# Fitting a helical minibinder to ribosomal protein bS16

This site on the small ribosomal subunit protein bS16 poses a mixed chemical problem. Aromatic and aliphatic side chains lie among charged groups and exposed loop backbone, so a binder must cover nonpolar surface while satisfying the polar atoms it shields from water. The starting design is a helical minibinder of 91 residues. Every structure and every shift in binding described here comes from computation, not experiment.

Target sequence: MVKIRLTRGGAKKRPFYHIIVTDVRSARDGRNIERLGYYNPVAQGAEPRVVLDVARVDHWVGQGAQLTDKVRNLYREASKSQAAAA

Starting binder sequence: PPFSVEQLRRKAEALAKAAEKYNPEKAKALAKEIEERPLTPDQLEAKIFHIAFTLIPNEEVKEAAREYQRYKDDPELADRIFRRILRLANQ

Co-folded model of the target and the binder:
Amino acid sequence: MVKIRLTRGGAKKRPFYHIIVTDVRSARDGRNIERLGYYNPVAQGAEPRVVLDVARVDHWVGQGAQLTDKVRNLYREASKSQAAAA
Amino acid sequence: PPFSVEQLRRKAEALAKAAEKYNPEKAKALAKEIEERPLTPDQLEAKIFHIAFTLIPNEEVKEAAREYQRYKDDPELADRIFRRILRLANQ
Repeated sequence: MVKIRLTRGGAKKRPFYHIIVTDVRSARDGRNIERLGYYNPVAQGAEPRVVLDVARVDHWVGQGAQLTDKVRNLYREASKSQAAAA
Repeated sequence: PPFSVEQLRRKAEALAKAAEKYNPEKAKALAKEIEERPLTPDQLEAKIFHIAFTLIPNEEVKEAAREYQRYKDDPELADRIFRRILRLANQ
């Protein structure tokens, strides 16, 4: 089963997340198939809170991928802000 | 990490400059932020993706940005992909 979820980034003291596609049936915490974007909960200035490849999310949803609740909310936020810019 | 902070900063700055013709206000604001703020490697990678994916209206650039993220563990290949992103952005 494919899931889209957040993983914590490499910086120890700054919350920062990758938005990734994983196969949760893999033996080791799901394998990272694809990185779809980033979420910065402490974004400042010109920084976006979320940058997300909405088209790739649409693709994975069409393939039956499950989204965590937080990812679903970020997907809605990104779709709205990126559609307005287009 | 395959690229140093300074390598990533230079990539982000070059891409922000290329984005100025498409979205001058946001690109200039991002370039200033990249120059002045102490950013982590993850934050710099996020800015590269943001600029390529949202500020440059070119589907080939978006596809190359996906490839760049896929091959980040191979710095020679990732750098070649980034140079292609920059060339397409400056076209």

The binder's third helix lies across target F16, Y38, P48 and V51. Its second helix and the following loop approach target A46, E47 and R14, while its fourth helix reaches target Y38, D53 and R56. Edits are always to the binder, and each mutant is built from and compared with the incumbent, the best design so far.

## The third helix and the surface beneath it

The first mutant combines A46G and F53Q. Binder A46 rests against target F16 and Y38, and binder F53 lies against target D53. The pair is predicted to bind far worse, and the starting design stays. The mutant has no reliable bound arrangement to inspect. Glycine may loosen the helix and glutamine gives up an aromatic surface, but their effects cannot be separated.

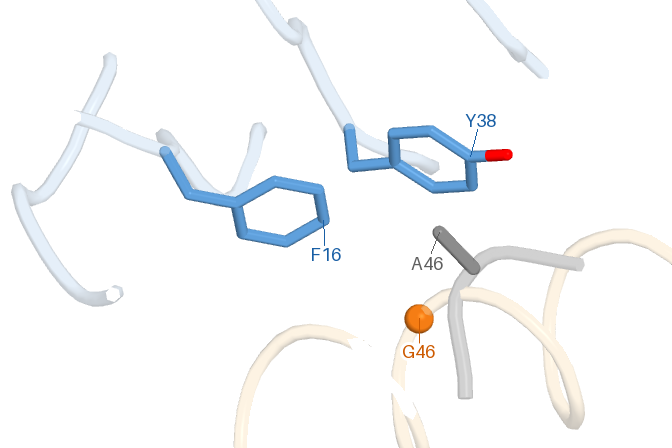
The A46G edit beside target F16 and Y38, with the old side chain in gray, the new one in orange and target residues in blue. Only one of the repeated predictions is pictured each time, with dashes for its possible hydrogen bonds; some don't hold up in repeat predictions, and the text doesn't count them.

D42H replaces an aspartate that hydrogen-bonds to the backbone of target G10 and touches target F16. The calculation strongly disfavors it, and it is dropped. No dependable pose emerges. A compact carboxylate is a good partner for backbone NH groups, and a bulkier, mostly neutral ring may be unable to stand in for it.

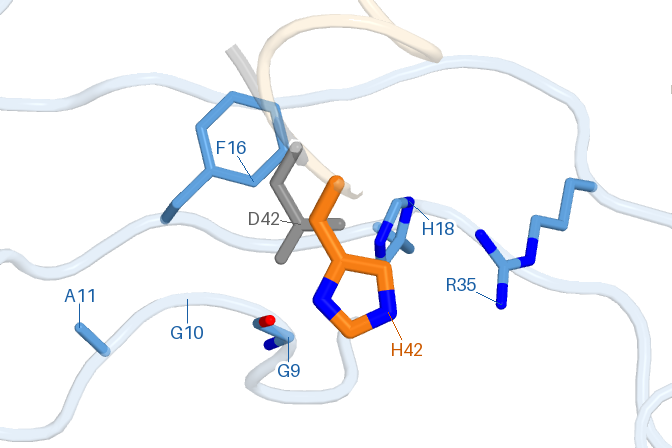
D42H with target G9, G10, F16 and H18 among its surroundings.

H50Y changes the binder ring that sits against target P48 and V51. This edit is predicted to improve binding, and the mutant becomes the incumbent. Tyrosine keeps the same partners, and its larger ring plausibly covers them better. Elsewhere, hydrogen bonds appear from binder E33 to the backbone of target A46 and from binder D42 to target H18, so a subtle reseating may contribute.

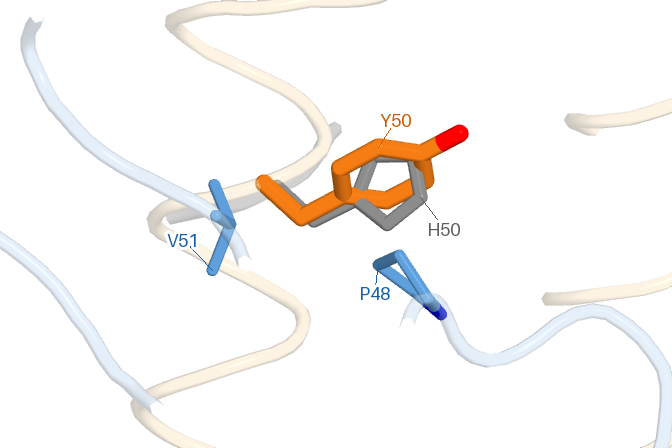
H50Y next to target P48 and V51.

F53Y adds a hydroxyl to the ring lying against target D53. Binding is predicted to weaken, so phenylalanine stays. The tyrosine preserves the contact and even hydrogen-bonds to that aspartate. Both groups can also bond to water, however, and the new bond may not repay the cost of displacing it.

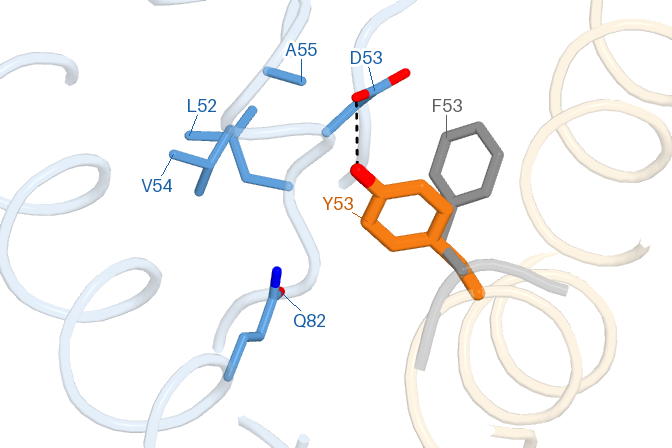
F53Y near target L52, D53, V54, A55 and Q82.

Q43I and F49Y come together. Binder Q43 hydrogen-bonds to target R14 and touches F16, while binder F49 nestles against target Y38 and V51. The combination is expected to hurt and is set aside. With the placement uncertain, either edit could be responsible: isoleucine cannot make glutamine's side-chain hydrogen bond, and tyrosine may push a hydroxyl into a nonpolar contact.

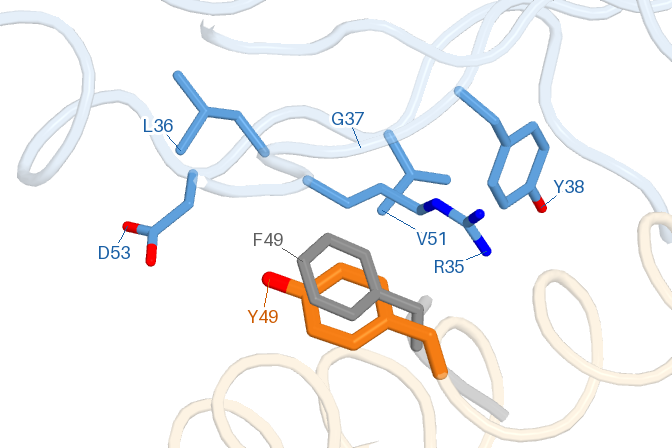
F49Y amid target R35, L36, G37, Y38, V51 and D53.

D42A trims the aspartate that now bonds to both target H18 and the G10 backbone while touching target F16. This mutant is predicted to bind far worse and is discarded. It cannot be placed with confidence. Since a small replacement fares badly too, loss of the carboxylate is a likelier explanation than crowding alone.

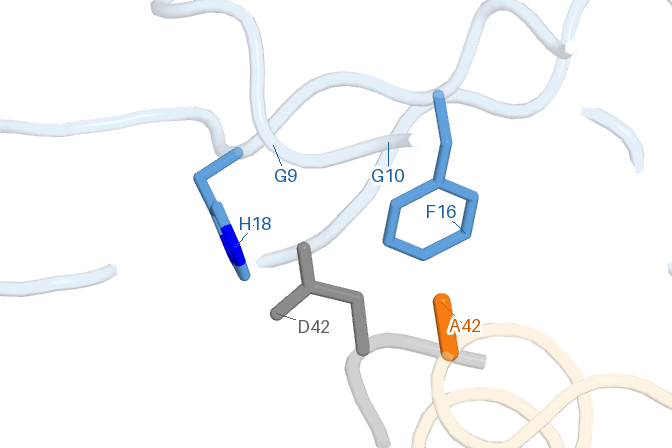
D42A with target G9, G10, F16 and H18.

The next mutant pairs A46W, at the alanine facing target F16 and Y38, with Y50I, at the tyrosine covering target P48 and V51. The calculation disfavors it by a wide margin, leaving the incumbent in place. No trustworthy complex results. Rigid tryptophan may not fit, or branched isoleucine may cover the patch poorly, and this mutant cannot tell us which.

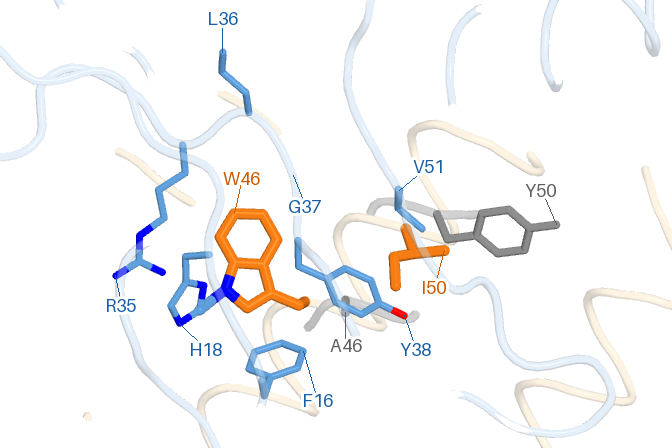
A46W and Y50I with target residues including F16, H18, Y38 and V51.

## The rim and the target's loops

A29V enlarges a residue that only grazes target A46, and the accompanying K72E reverses a positive charge lying against target R35. Together they are predicted to impair binding, and neither is kept. Locally both look attractive, since valine meets target A46 and glutamate forms a salt bridge with R35. Binder R37, however, now sits near the like charge of target R14. That repulsion may offset the gains, though the contacts do not settle the matter.

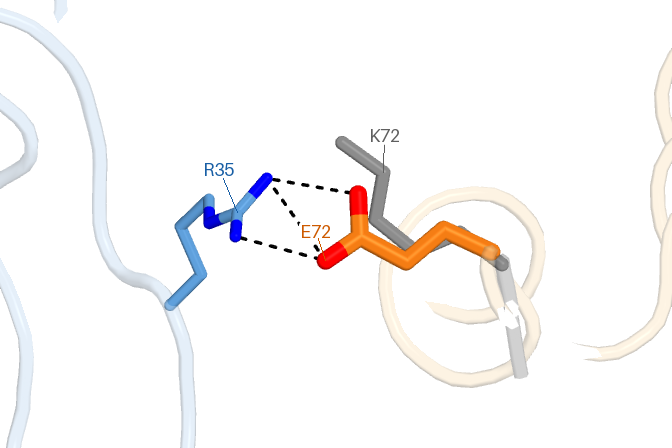
K72E beside target R35.

E45R reverses the charge of a third-helix residue that just brushes target Y38. It is expected to hurt, so glutamate remains. The mutant's pose is uncertain, and so slight an original contact explains little. One possibility is that added positive charge suits this arginine-rich target poorly at this spot.

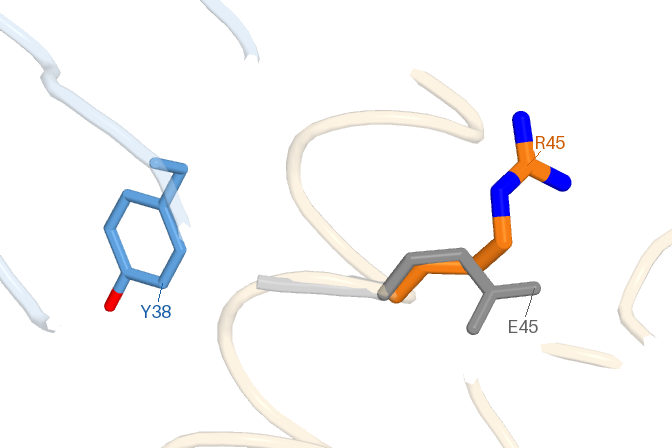
E45R beside target Y38.

R37N shortens a binder loop residue that, in the incumbent, only skims target Q44. Predicted binding is about the same, and the edit is not adopted. Asparagine finds no lasting partner, binder E33 loses its bond to the target A46 backbone, and binder Q43 leaves target F16. These contacts appear to be dispensable here, or their loss is somehow offset.

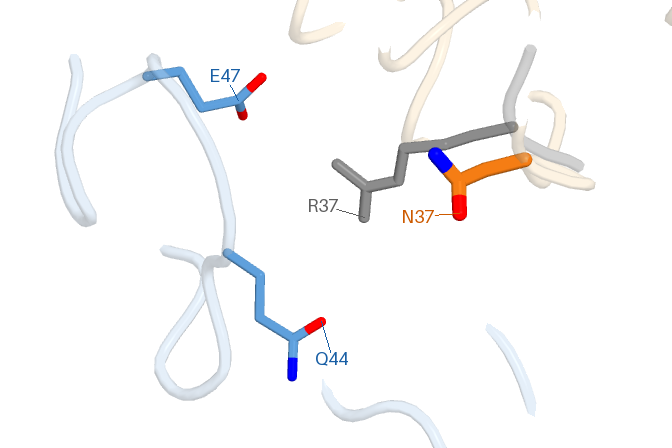
R37N near target Q44 and E47.

P38A alters the neighboring proline, which has only a glancing contact with target R14. The calculation is essentially indifferent, and proline stays. Alanine makes no persistent contact, suggesting that this position adds little to the interface.

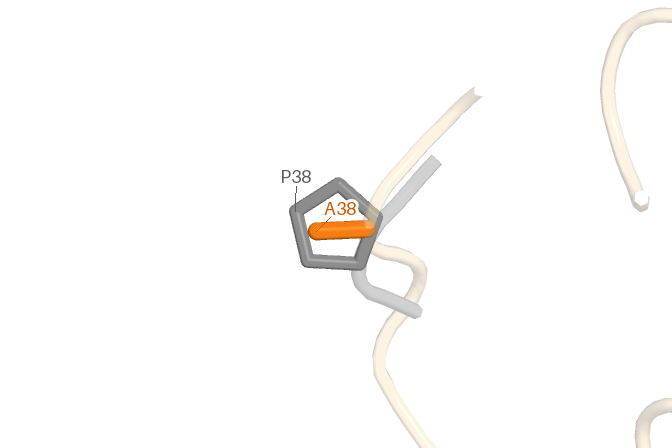
P38A, with no target residue close enough to be drawn.

L30Y puts an aromatic ring on the second helix, where leucine touches target A46. The mutant is predicted to bind worse and is not retained. Tyrosine contacts target A46 and P48 and hydrogen-bonds to the backbone of that alanine, so the contacts alone do not explain the loss. Accommodating the ring or desolvating its hydroxyl may cost more than it returns.

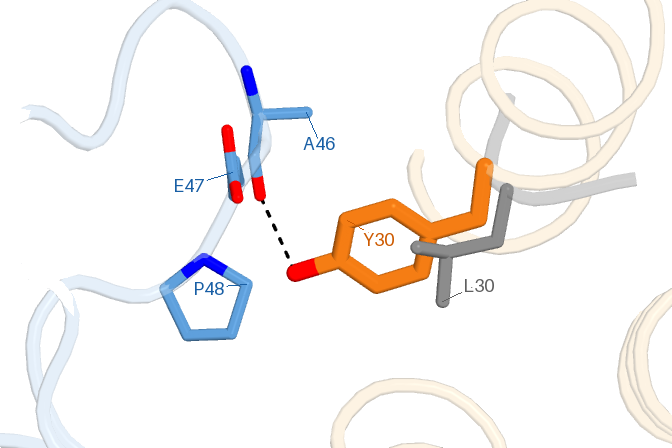
L30Y alongside target A46, E47 and P48.

## The central helix and its flanking helices

E45K and Y50W change the glutamate at the edge of target Y38 and the tyrosine over target P48 and V51. A large loss of binding is predicted, and both edits are dropped. No convincing pose is found. Lysine repeats the charge reversal of E45R, and tryptophan may be too bulky, but the share of each is unknown.

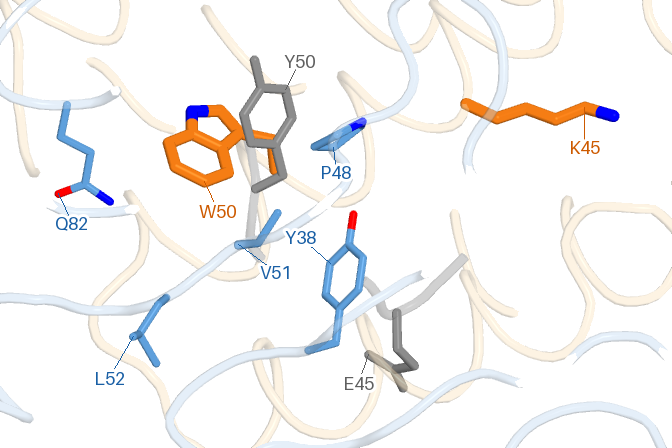
Y50W and E45K with target Y38, P48, V51, L52 and Q82.

D42L places a nonpolar side chain of similar shape where aspartate meets target G10, F16 and H18. It is expected to hurt severely, and aspartate is retained. Again the binder cannot be reliably positioned. Histidine, alanine and leucine differ widely but all lack the carboxylate, which supports the inference that its charge and hydrogen bonds anchor this end of the helix.

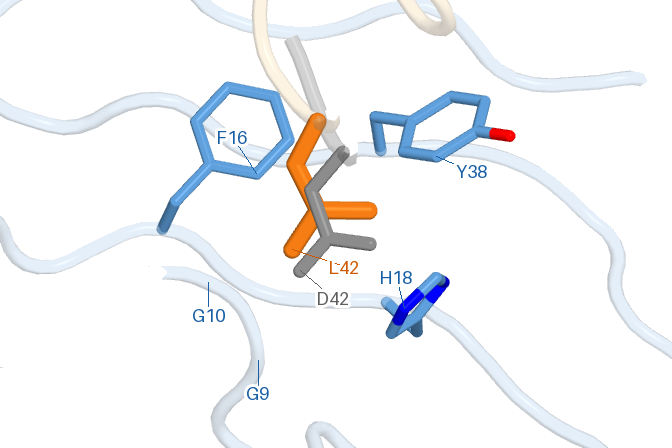
D42L among target G9, G10, F16, H18 and Y38.

K47F replaces a lysine that forms a salt bridge with target E47. The edit is predicted to strengthen binding greatly, and it joins H50Y in the incumbent. Phenylalanine lies against target E47 and P48. In addition, binder Q43 hydrogen-bonds to target E47, binder E45 settles against target Y38, and binder D73 pairs with target R35. An exposed salt bridge is often worth little, whereas aromatic rings fit well against proline. The gain probably reflects that exchange, with glutamine giving the target glutamate a new polar partner.

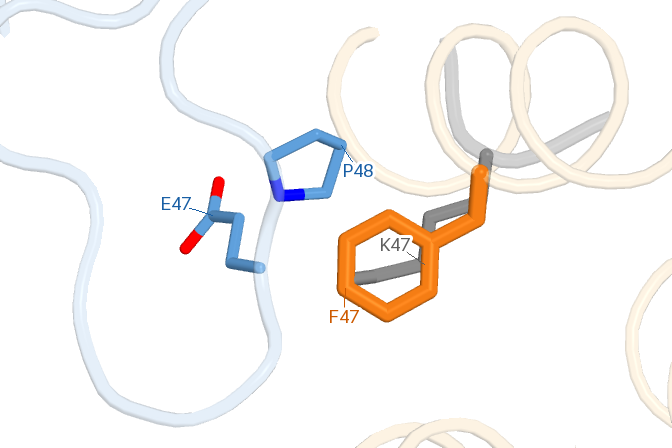
K47F beside target E47 and P48.

R66K alters a fourth-helix arginine that forms a salt bridge with target D53 and leans on target R56. Predicted binding hardly changes, so arginine stays. Lysine preserves the salt bridge but not the R56 contact, and binder E45 slips away from target Y38. Positive charge may be all this position needs.

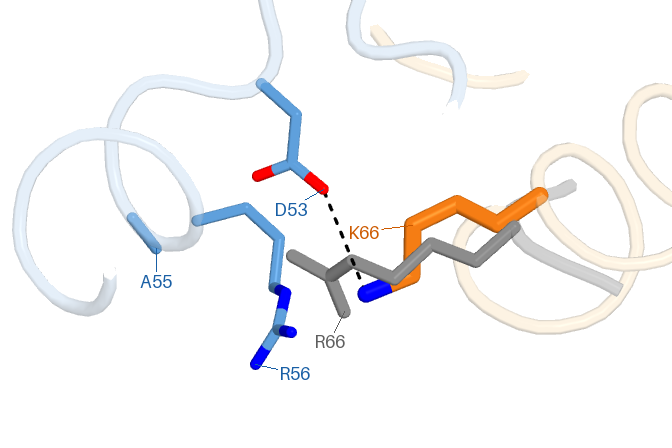
R66K near target D53, A55 and R56.

E33D and A46M are made together. Binder E33 touches target A46 and hydrogen-bonds to its backbone, while the binder's own A46 rests on target F16 and Y38. The calculation favors the pair, and both are carried forward. Aspartate keeps the backbone bond but gives up the packing contact. Methionine retains target F16 and Y38 and extends to N40, P48, V50 and V51, and binder T54 now meets target Q82. A flexible side chain plausibly fills space that alanine leaves empty and tryptophan may not fit, although neither edit is tested alone.

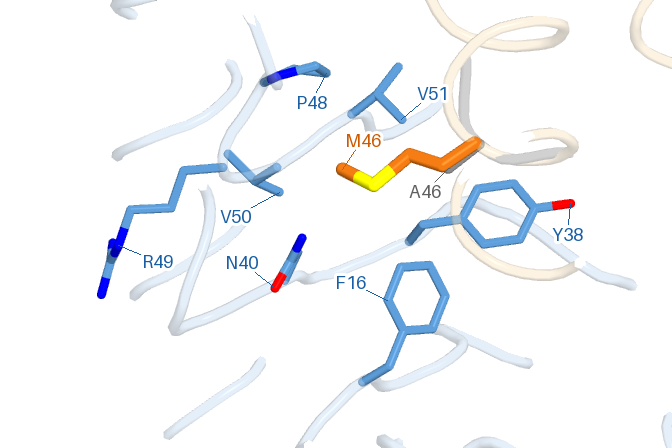
A46M surrounded by target F16, Y38, N40, P48, R49, V50 and V51.

## The interface as a whole

The best design carries E33D, A46M, K47F and H50Y. It is predicted to bind far better than the starting design, with a confidently modelled interface.

Final binder sequence: PPFSVEQLRRKAEALAKAAEKYNPEKAKALAKDIEERPLTPDQLEMFIFYIAFTLIPNEEVKEAAREYQRYKDDPELADRIFRRILRLANQ

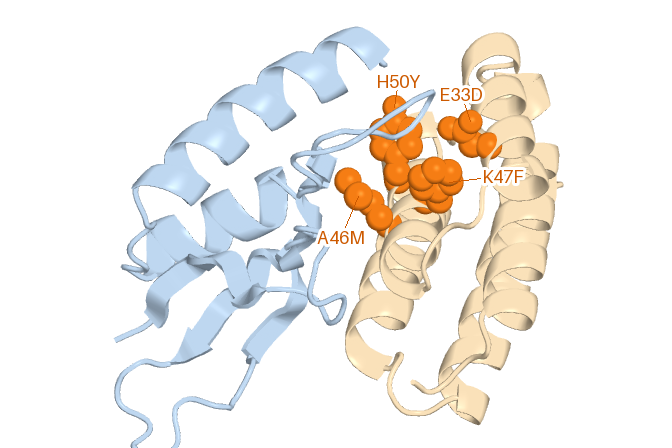
The whole final complex, with the target in pale blue, the binder in pale orange and side chains that differ from the start as orange spheres.

The predictions favor a helix that combines a polar anchor with a broad nonpolar face. The anchor is binder D42, bonded to target H18 and the G10 backbone. The face uses phenylalanine at binder position 47 and tyrosine at 50, each supported by a single edit, to cover the area around target P48. Flexible methionine at binder 46 appears to suit the space between target F16, Y38 and V51, though its evidence is shared with E33D. Binder F49 and F53 complete this face.

Around it, the favored design keeps leucine at binder 30, hydrogen-bonding side chains at 33 and 43, glutamate at 45 and a positive charge at 66, while loop positions 37 and 38 tolerate the replacements tried. The predictions argue against replacing binder D42, putting a positive charge at 45, or using tyrosine at 30 or 53. Glycine or tryptophan at 46 and isoleucine or tryptophan at 50 are also suspect, but only from paired edits. On this target, the calculations reward well-fitted nonpolar coverage of the center more than an extra hydrogen bond or salt bridge at the rim.